# Fitting a nanobody to a YlxR domain protein

A phenylalanine on a helix offers its aromatic ring as the landmark of this binding site. The target is a YlxR domain-containing protein from Campylobacterota, possibly a single domain of it, and the binder is a nanobody. All structures and binding effects here are computed predictions, not experimental findings.

Target sequence: MAKIINKPTRMCVVCRERSNQLSLLRLQCREGVLESHCGVGRSFYLCFNCIEHKKTPGLLARQCKSNALEMLKNRLKEIVVNDG

Starting nanobody: QVQLQESGGGLVQAGGSLRLSCAASGGSSSFYAMGWFRQAPGKEREFVAASLRVFGLTYYADSVRGRFTISRDNAKNTVYLEMNSLKPEDTAVYYCAANSGFTKIHEYEEVYQFWGQGTQVTVSS

The two are predicted to dock like this:
């Protein structure tokens, strides 16, 4: 083992698999808008294998209490492309 | 235990083309970023190109943009670098690199967890 990283394990909201927090995309919703986490408020996690999963827009809609599925998909892409 | 193996290097005349391959083996690794770095004699290793697993995202160093094309085959855990219009200054050892976690600094070698041993590319004038 080359390194010791003491970060908690978190669950991807789509596939429900657990991974080290550093390997997951950490997200939040503010007033119906999907955002990269800012250190304040409730967050959830998404693994990179599920970013383009067909169930992901619906789960984002549930997390953000929004029906704007295409907007949420576009916001997710913006977050991944800009990486924060 | 992940291992990256480069192939496809060699000697080519200026203006020519080469295609590099890098296959990942060992373990069940799924990589967010796979990319290429290169190191010329007497210089620091520099970023060449990276392919992110999602949205077809690719990134290139300015010195190679328009001439090199990175692609990947996730089913084979393999990344490719098609190098066209090669110049003598492209002469270097080319290294494959991979990272399993999210990162926004995919141009920096420090974020890559796994490295190949390198393949020599020599471009003669």
């Amino acid at each position: 083992m080359a390194k010791i990283i003491n970060k908690p394990t978190r669950m991807c909201v789509v596939c429900r698999e657990r991974s080290n927090q550093l390997s997951l995309l950490r997200l939040q919703c503010r007033e119906g808008v999907l955002e990269s986490h800012c250190g304040v408020g409730r967050s959830f996690y998404l693994c990179f294998n599920c970013i383009e999963h067909k169930k992901t827009p619906g789960l984002l809609a549930r997390q953000c209490k929004s029906n704007a599925l295409e907007m949420l998909k576009n916001r997710l892409k913006e977050i991944v492309v800009n990486d924060g | 235990q992940v291992q990256l193996q480069e192939s496809g290097g060699g000697l080519v005349q200026a203006g020519g083309s080469l295609r590099l391959s890098c296959a990942a083996s060992g373990g069940s690794s799924s990589f967010y970023a796979m990319g290429w770095f290169r190191q010329a004699p007497g210089k620091e290793r520099e970023f060449v190109a990276a392919s992110l697993r999602v949205f077809g995202l690719t990134y290139y160093a300015d010195s190679v943009r328009g001439r090199f094309t990175i692609s990947r085959d996730n089913a084979k855990n393999t990344v490719y670098l098609e190098m066209n219009s090669l110049k003598p200054e492209d002469t270097a050892v080319y290294y494959c690199a991979a990272n399993s976690g999210f990162t926004k600094i995919h141009e920096y070698e420090e974020v890559y967890q796994f490295w190949g041993q390198g393949t020599q590319v020599t471009v003669s004038s």

Numbering runs sequentially along each chain, without an antibody scheme. At the start, binder Ser30 and Tyr32 in CDR1, Arg53 in CDR2 and Phe102 in CDR3 surround that landmark, target Phe48. Binder Val54, Phe55 and Leu57 meet a patch that includes target Ile51, Val80 and Val81, while binder Lys104 rests against target Asp83. Every substitution is made in the incumbent, the best nanobody so far.

## Design 1

How do Ser30 to Val, Phe55 to Glu and Lys104 to Tyr together affect binding? Unfavourably: predicted binding suffers.

In the incumbent, these positions touch target Phe48, the patch around target Ile51 and Val80, and target Asp83, respectively. The variant cannot be placed reliably. A carboxylate may be unwelcome beside those hydrophobic residues and target Glu52, but no single substitution can be blamed. None is kept.

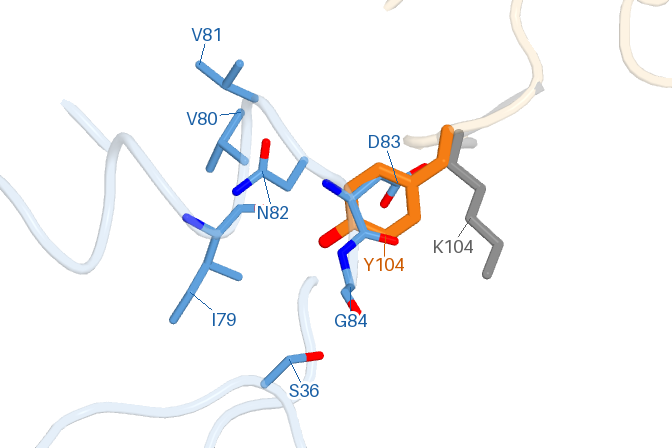
Lys104 to Tyr is laid onto the incumbent's pose, with the old side chain gray, the new one orange, and target residues including Asn82, Asp83 and Gly84 blue. The close-ups each come from a single predicted structure, whose polar contacts are dashed; a bond that most other predictions lack is treated as absent in the text.

## Design 2

Do Phe55 to Leu and Leu57 to Met make a stronger binder, a weaker one, or no difference? A weaker one, by prediction.

Binder Phe55 lies against target Ile51, Glu52, Lys77 and Val80, and binder Leu57 against target Val81. Both replacements are hydrophobic, yet no dependable pose emerges. Leucine may lack the broad face this patch suits, although the methionine could also be responsible. The incumbent stays.

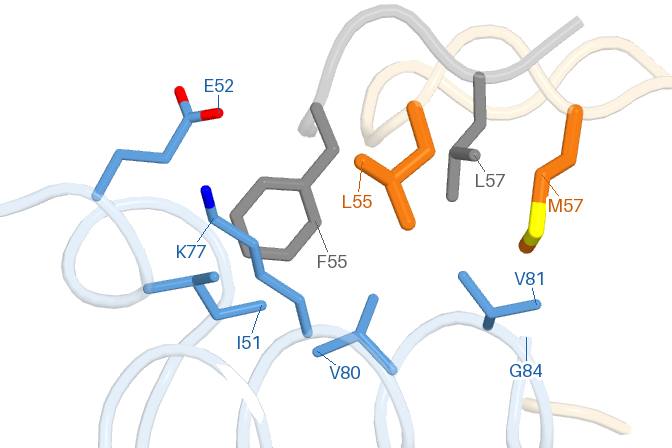
Phe55 to Leu and Leu57 to Met appear with target Ile51, Glu52, Lys77, Val80 and Val81.

## Design 3

Can Arg53 to Thr and Phe55 to Tyr be made without losing binding? Yes, binding is expected to improve.

Binder Thr53 still touches target Phe48 but gives up arginine's hydrogen bond to target Asn49. Binder Tyr55 keeps the old ring's contacts and the backbone hydrogen bond to target Glu52. These contacts do not explain the gain or show which substitution supplies it. Both carry forward.

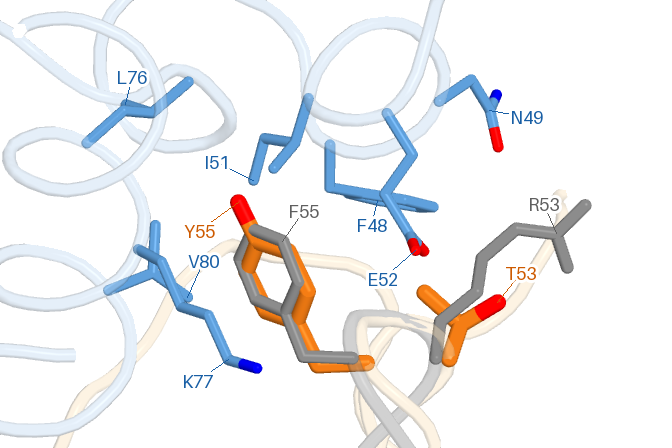
Arg53 to Thr and Phe55 to Tyr are shown with target Phe48, Asn49, Ile51, Glu52 and Val80.

## Design 4

Do Tyr55 to Gln, Thr103 to Asn and Lys104 to Thr leave binding intact? No, they severely impair predicted binding.

The substitutions remove the CDR2 ring and alter CDR3 at the end of the target chain. There, binder Thr103 grazes target Gly84, while binder Lys104 touches target Asp83 and Gly84 and shares a backbone hydrogen bond with the latter. The variant has no trustworthy pose, perhaps because both regions are disturbed, and is dropped.

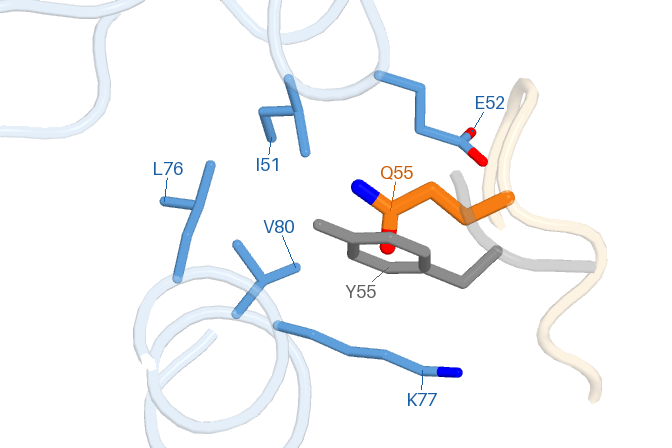
Tyr55 to Gln is overlaid on the incumbent's pose near target Ile51, Glu52, Lys77 and Val80.

## Design 5

How does binding shift, if at all, with Lys104 to Ala? It shifts downward in the prediction.

Alanine lacks the long side chain that lies along target Asp83 and Gly84, and the nanobody's placement becomes uncertain. Lysine's reach, or its positive charge near the aspartate, plausibly helps secure this version of CDR3. Lysine stays.

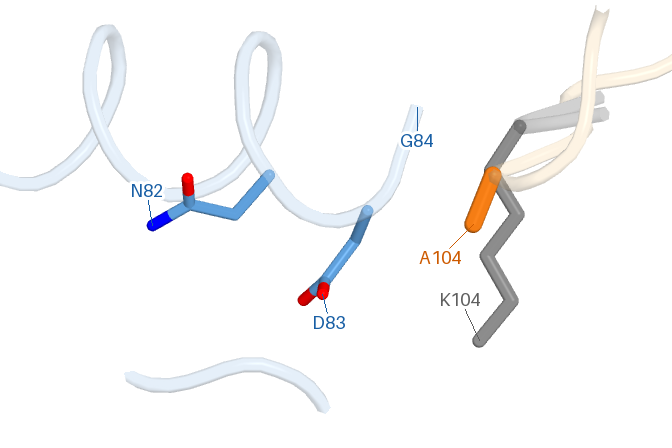
Lys104 to Ala is shown beside target Asn82, Asp83 and Gly84.

## Design 6

What is the effect of Tyr55 to Lys on binding? Very unfavourable: modelled binding suffers greatly.

This substitution isolates binder position 55, and no reliable pose survives it. A flexible, charged chain is probably a poor stand-in for a flat ring against target Ile51 and Val80, and target Lys77 may repel it. Tyrosine is retained.

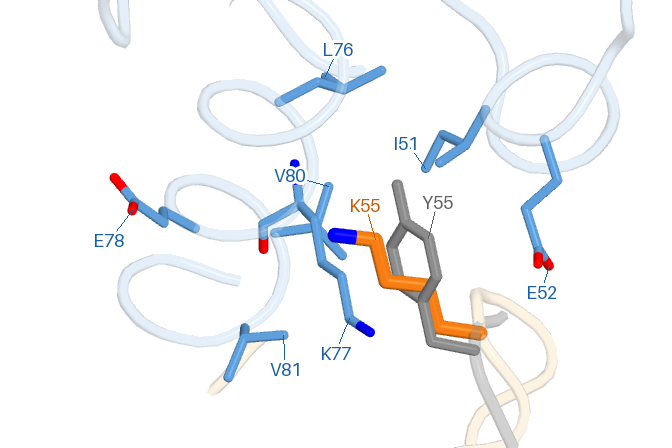
Tyr55 to Lys is laid onto the incumbent's pose among target Ile51, Glu52, Lys77 and Val80.

## Design 7

Does Tyr32 to Trp count as stronger, weaker or unchanged? Predicted binding is about unchanged.

Binder Tyr32 touches target Phe48, and the larger tryptophan also reaches target Ile51 and Val80. There appears to be room for a bigger ring, but additional contact does not automatically bring a benefit. The incumbent keeps tyrosine.

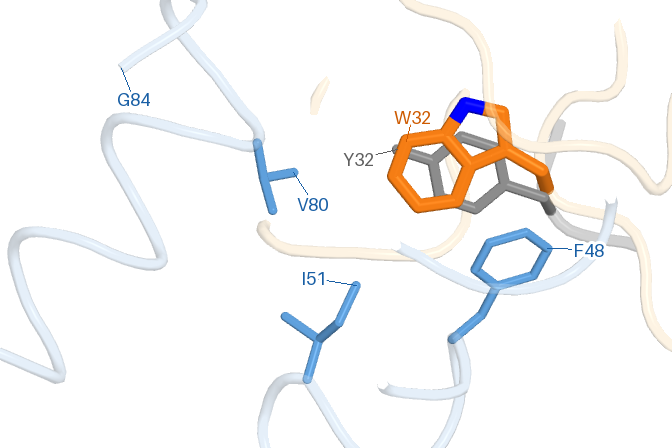
Tyr32 to Trp appears with target Phe48, Ile51 and Val80.

## Design 8

Can Ser30 to Asn and Thr53 to Asn be introduced without costing binding? Yes, and computed binding improves.

Both binder positions stay against target Phe48. Binder Asn30 adds a hydrogen bond to target Asn49, and binder Phe102 gains a backbone-to-backbone hydrogen bond with target Ser23. An amide reaches farther than serine's hydroxyl, which may suit this polar edge of the site. The pair shares the credit and enters the incumbent.

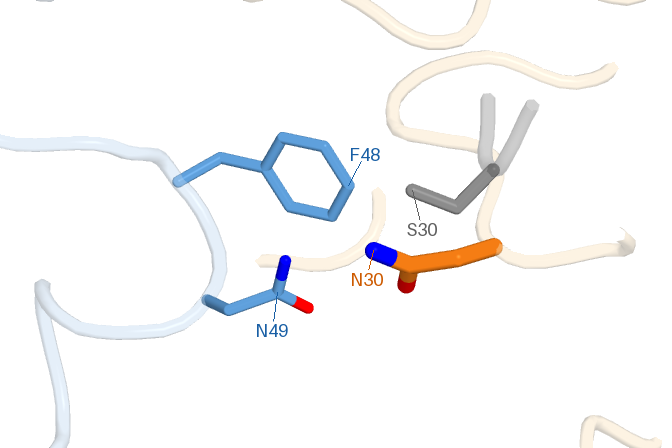
Ser30 to Asn is shown beside target Phe48 and Asn49.

## Design 9

Is binding preserved with Asn30 to Ser and Tyr55 to Phe? No, it is predicted to weaken.

Both positions return to their starting residues. Binder Ser30 loses the hydrogen bond to target Asn49, while binder Phe55 keeps tyrosine's contacts and binder Val54 gains one with target Val80. The lost bond is a plausible cause, but tyrosine's hydroxyl may matter too. Neither reversal is kept.

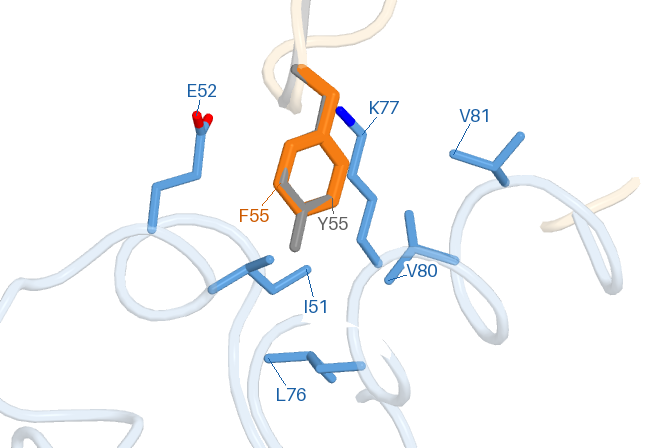
Tyr55 to Phe appears among target Ile51, Glu52, Lys77 and Val80.

## Design 10

Which way, if either, does Lys104 to Ala move binding in the present incumbent? Modelled binding moves downward.

This time the variant can be placed. Where lysine rests against target Asp83 and Gly84, alanine only brushes them, suggesting that a methyl group is too short here. A new contact between binder Phe102 and target Ser23 apparently fails to compensate, and lysine remains.

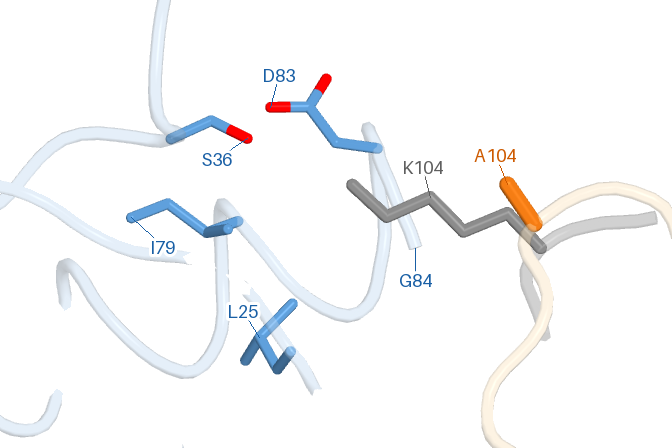
Lys104 to Ala is shown with target Leu25, Ile79, Asp83 and Gly84.

## Design 11

What does Ile105 to Lys do to binding? The effect is favourable: predicted binding improves.

Neither residue at this CDR3 position makes a lasting contact with the target, so contacts do not explain the result. Lysine might suit a solvent-facing spot or influence the loop's shape, but that is conjecture. Binder Lys105 carries forward.

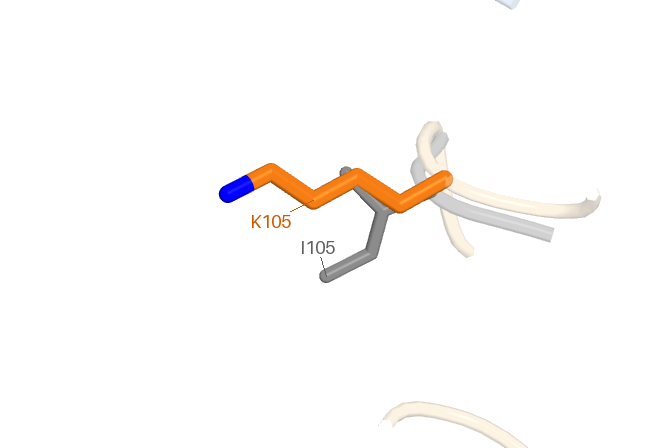
Ile105 to Lys is shown with no target residue near enough to draw.

## Design 12

Is the binder stronger, weaker or the same with Tyr55 to Thr? Much weaker, by prediction.

Tyrosine spans target Ile51, Glu52, Lys77 and Val80, whereas the threonine variant finds no convincing pose. Since small, neutral threonine fails as long, charged lysine does, loss of the ring is a likelier common cause than charge. The incumbent stands.

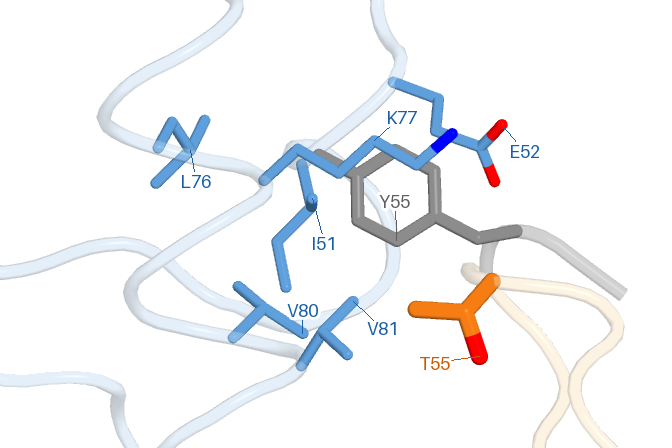
Tyr55 to Thr is overlaid on the incumbent's pose beside target Ile51, Glu52, Lys77 and Val80.

## Design 13

With binder Lys105 in place, can Lys104 to Ala be made without losing binding? No, binding is expected to drop.

Lysine's contact with target Asp83 gives way to glancing contacts with target Asn82, Asp83 and Gly84. Binder Phe102 switches its backbone hydrogen bond from target Ser23 to Leu22 and gains contact with target Phe48. The neighbouring lysine does not seem to replace the missing one, so the incumbent stays.

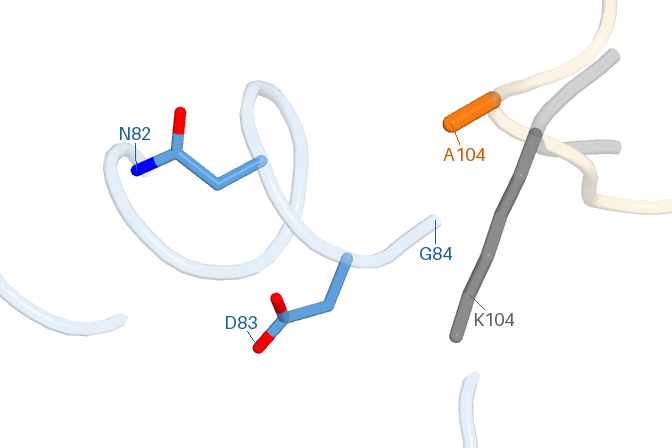
Lys104 to Ala appears next to target Asn82, Asp83 and Gly84.

## Design 14

Do Tyr32 to Lys and Tyr55 to Trp leave binding intact? No, computed binding falls sharply.

The incumbent's tyrosines meet target Phe48 and the patch around target Ile51, but the variant has no credible placement. Lysine removes an aromatic partner from target Phe48, and tryptophan may be too bulky for the patch. Either could be responsible, and both are discarded.

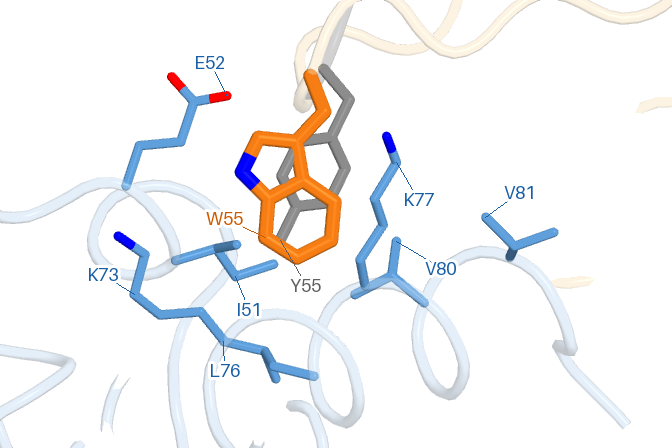
Tyr55 to Trp is shown among target Ile51, Glu52, Lys73, Lys77 and Val80.

## Design 15

How does binding shift, if at all, with Asn99 to Thr, Gly101 to Leu and Lys104 to Ala? It shifts upward in the prediction.

Binder Gly101 only skims target Ser23, whereas leucine settles against target Ile4 and Leu22. Binder Ala104 touches target Asp83, and binder position 99 has no steady contact before or after. Binder Ser100 gains a backbone hydrogen bond to target Ser23, as that of binder Phe102 moves from target Ser23 to Leu22. In CDR2, Val54 gains contact with target Phe48 and Leu57 loosens from target Val81.

The new hydrophobic contact is an appealing explanation, especially as alanine alone is unfavourable in earlier designs, but nothing isolates the leucine. All three substitutions carry forward.

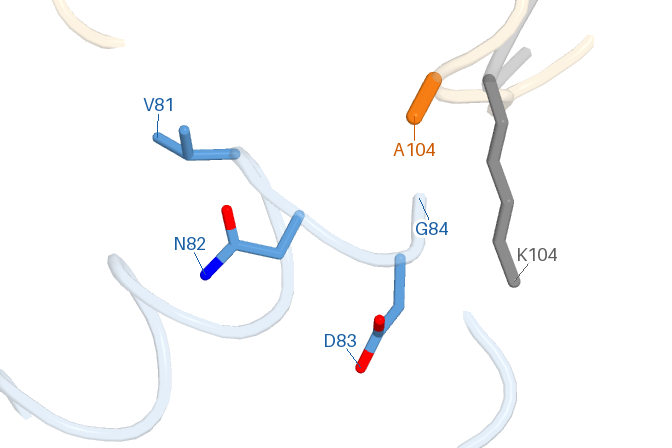
Lys104 to Ala is shown with target Val81, Asn82, Asp83 and Gly84.

## Design 16

How does Leu57 to Asp affect binding? Unfavourably: modelled binding declines.

Both side chains make only marginal contact with target Val81, and elsewhere binder Gln113 loses contact with target Met1. A carboxylate may be costly near a hydrophobic valine, though the local contacts explain little. Leucine stays.

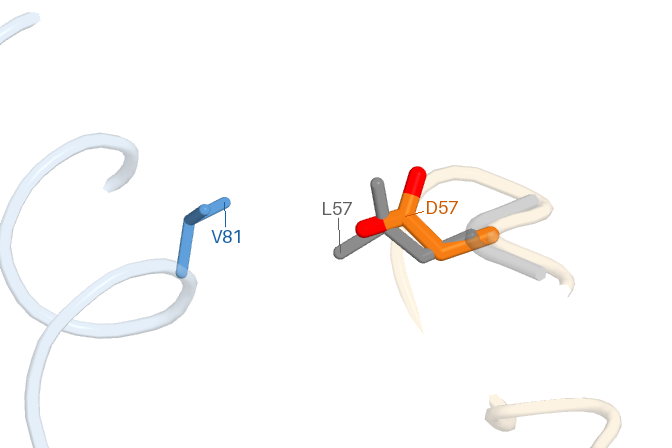
Leu57 to Asp appears beside target Val81.

## Design 17

Do Phe31 to Ile, Tyr32 to Phe and Ser100 to Gly give a stronger, weaker or unchanged binder? A weaker one is predicted.

Binder position 31 still grazes target Phe48, position 32 still lies against it, and position 100 keeps its backbone hydrogen bond to target Ser23. Binder Val54 gains contact with target Val80, while binder Gln113 parts from target Met1. Glycine may loosen CDR3, but the contacts identify no clear cause. None of these substitutions is kept.

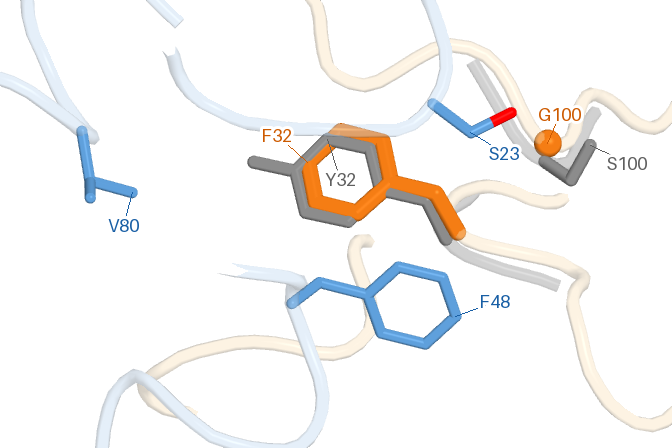
Ser100 to Gly and Tyr32 to Phe are shown with target Ser23, Phe48 and Val80.

## What the target wants from a binder

Design 15 is the overall best, with a confidently modelled interface and far better predicted binding than the start. It carries Ser30 to Asn, Arg53 to Asn, Phe55 to Tyr, Asn99 to Thr, Gly101 to Leu, Lys104 to Ala and Ile105 to Lys.

Final nanobody: QVQLQESGGGLVQAGGSLRLSCAASGGSSNFYAMGWFRQAPGKEREFVAASLNVYGLTYYADSVRGRFTISRDNAKNTVYLEMNSLKPEDTAVYYCAATSLFTAKHEYEEVYQFWGQGTQVTVSS

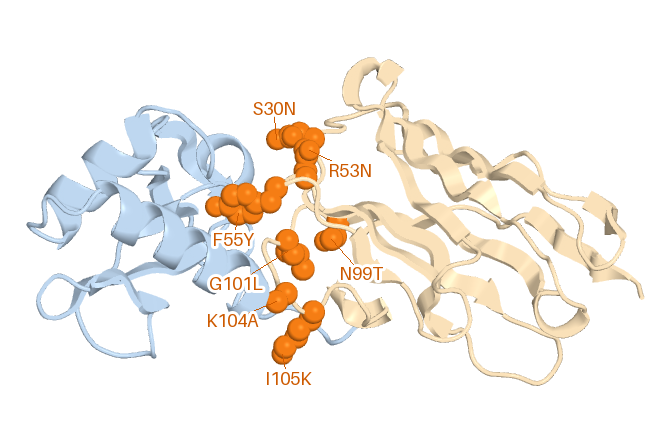
The final complex shows the target in pale blue and the binder in pale orange, with side chains that differ from the start as orange spheres.

The predictions favour an interface built around aromatic rings. Binder position 55 suits tyrosine, with phenylalanine also fitting, against target Ile51, Glu52, Lys77 and Val80. Binder Phe102, never substituted, lies among target Leu24, Leu25, Phe48, Ile51 and Val80. Around target Phe48, the favoured binder has tyrosine or tryptophan at 32, asparagines at 30 and 53, and its original Val54.

In CDR3, the favoured arrangement combines backbone hydrogen bonds to target Leu22 and Ser23 with a hydrophobic leucine at 101, plus a lysine at 105 whose benefit is unexplained. Position 104 prefers lysine to alanine whenever it changes alone, and alanine succeeds only alongside binder Thr99 and Leu101.

The predictions argue against shortening binder Lys104 in isolation, against aspartate at binder position 57, and most strongly against trading the ring at binder position 55 for a charged or small polar side chain.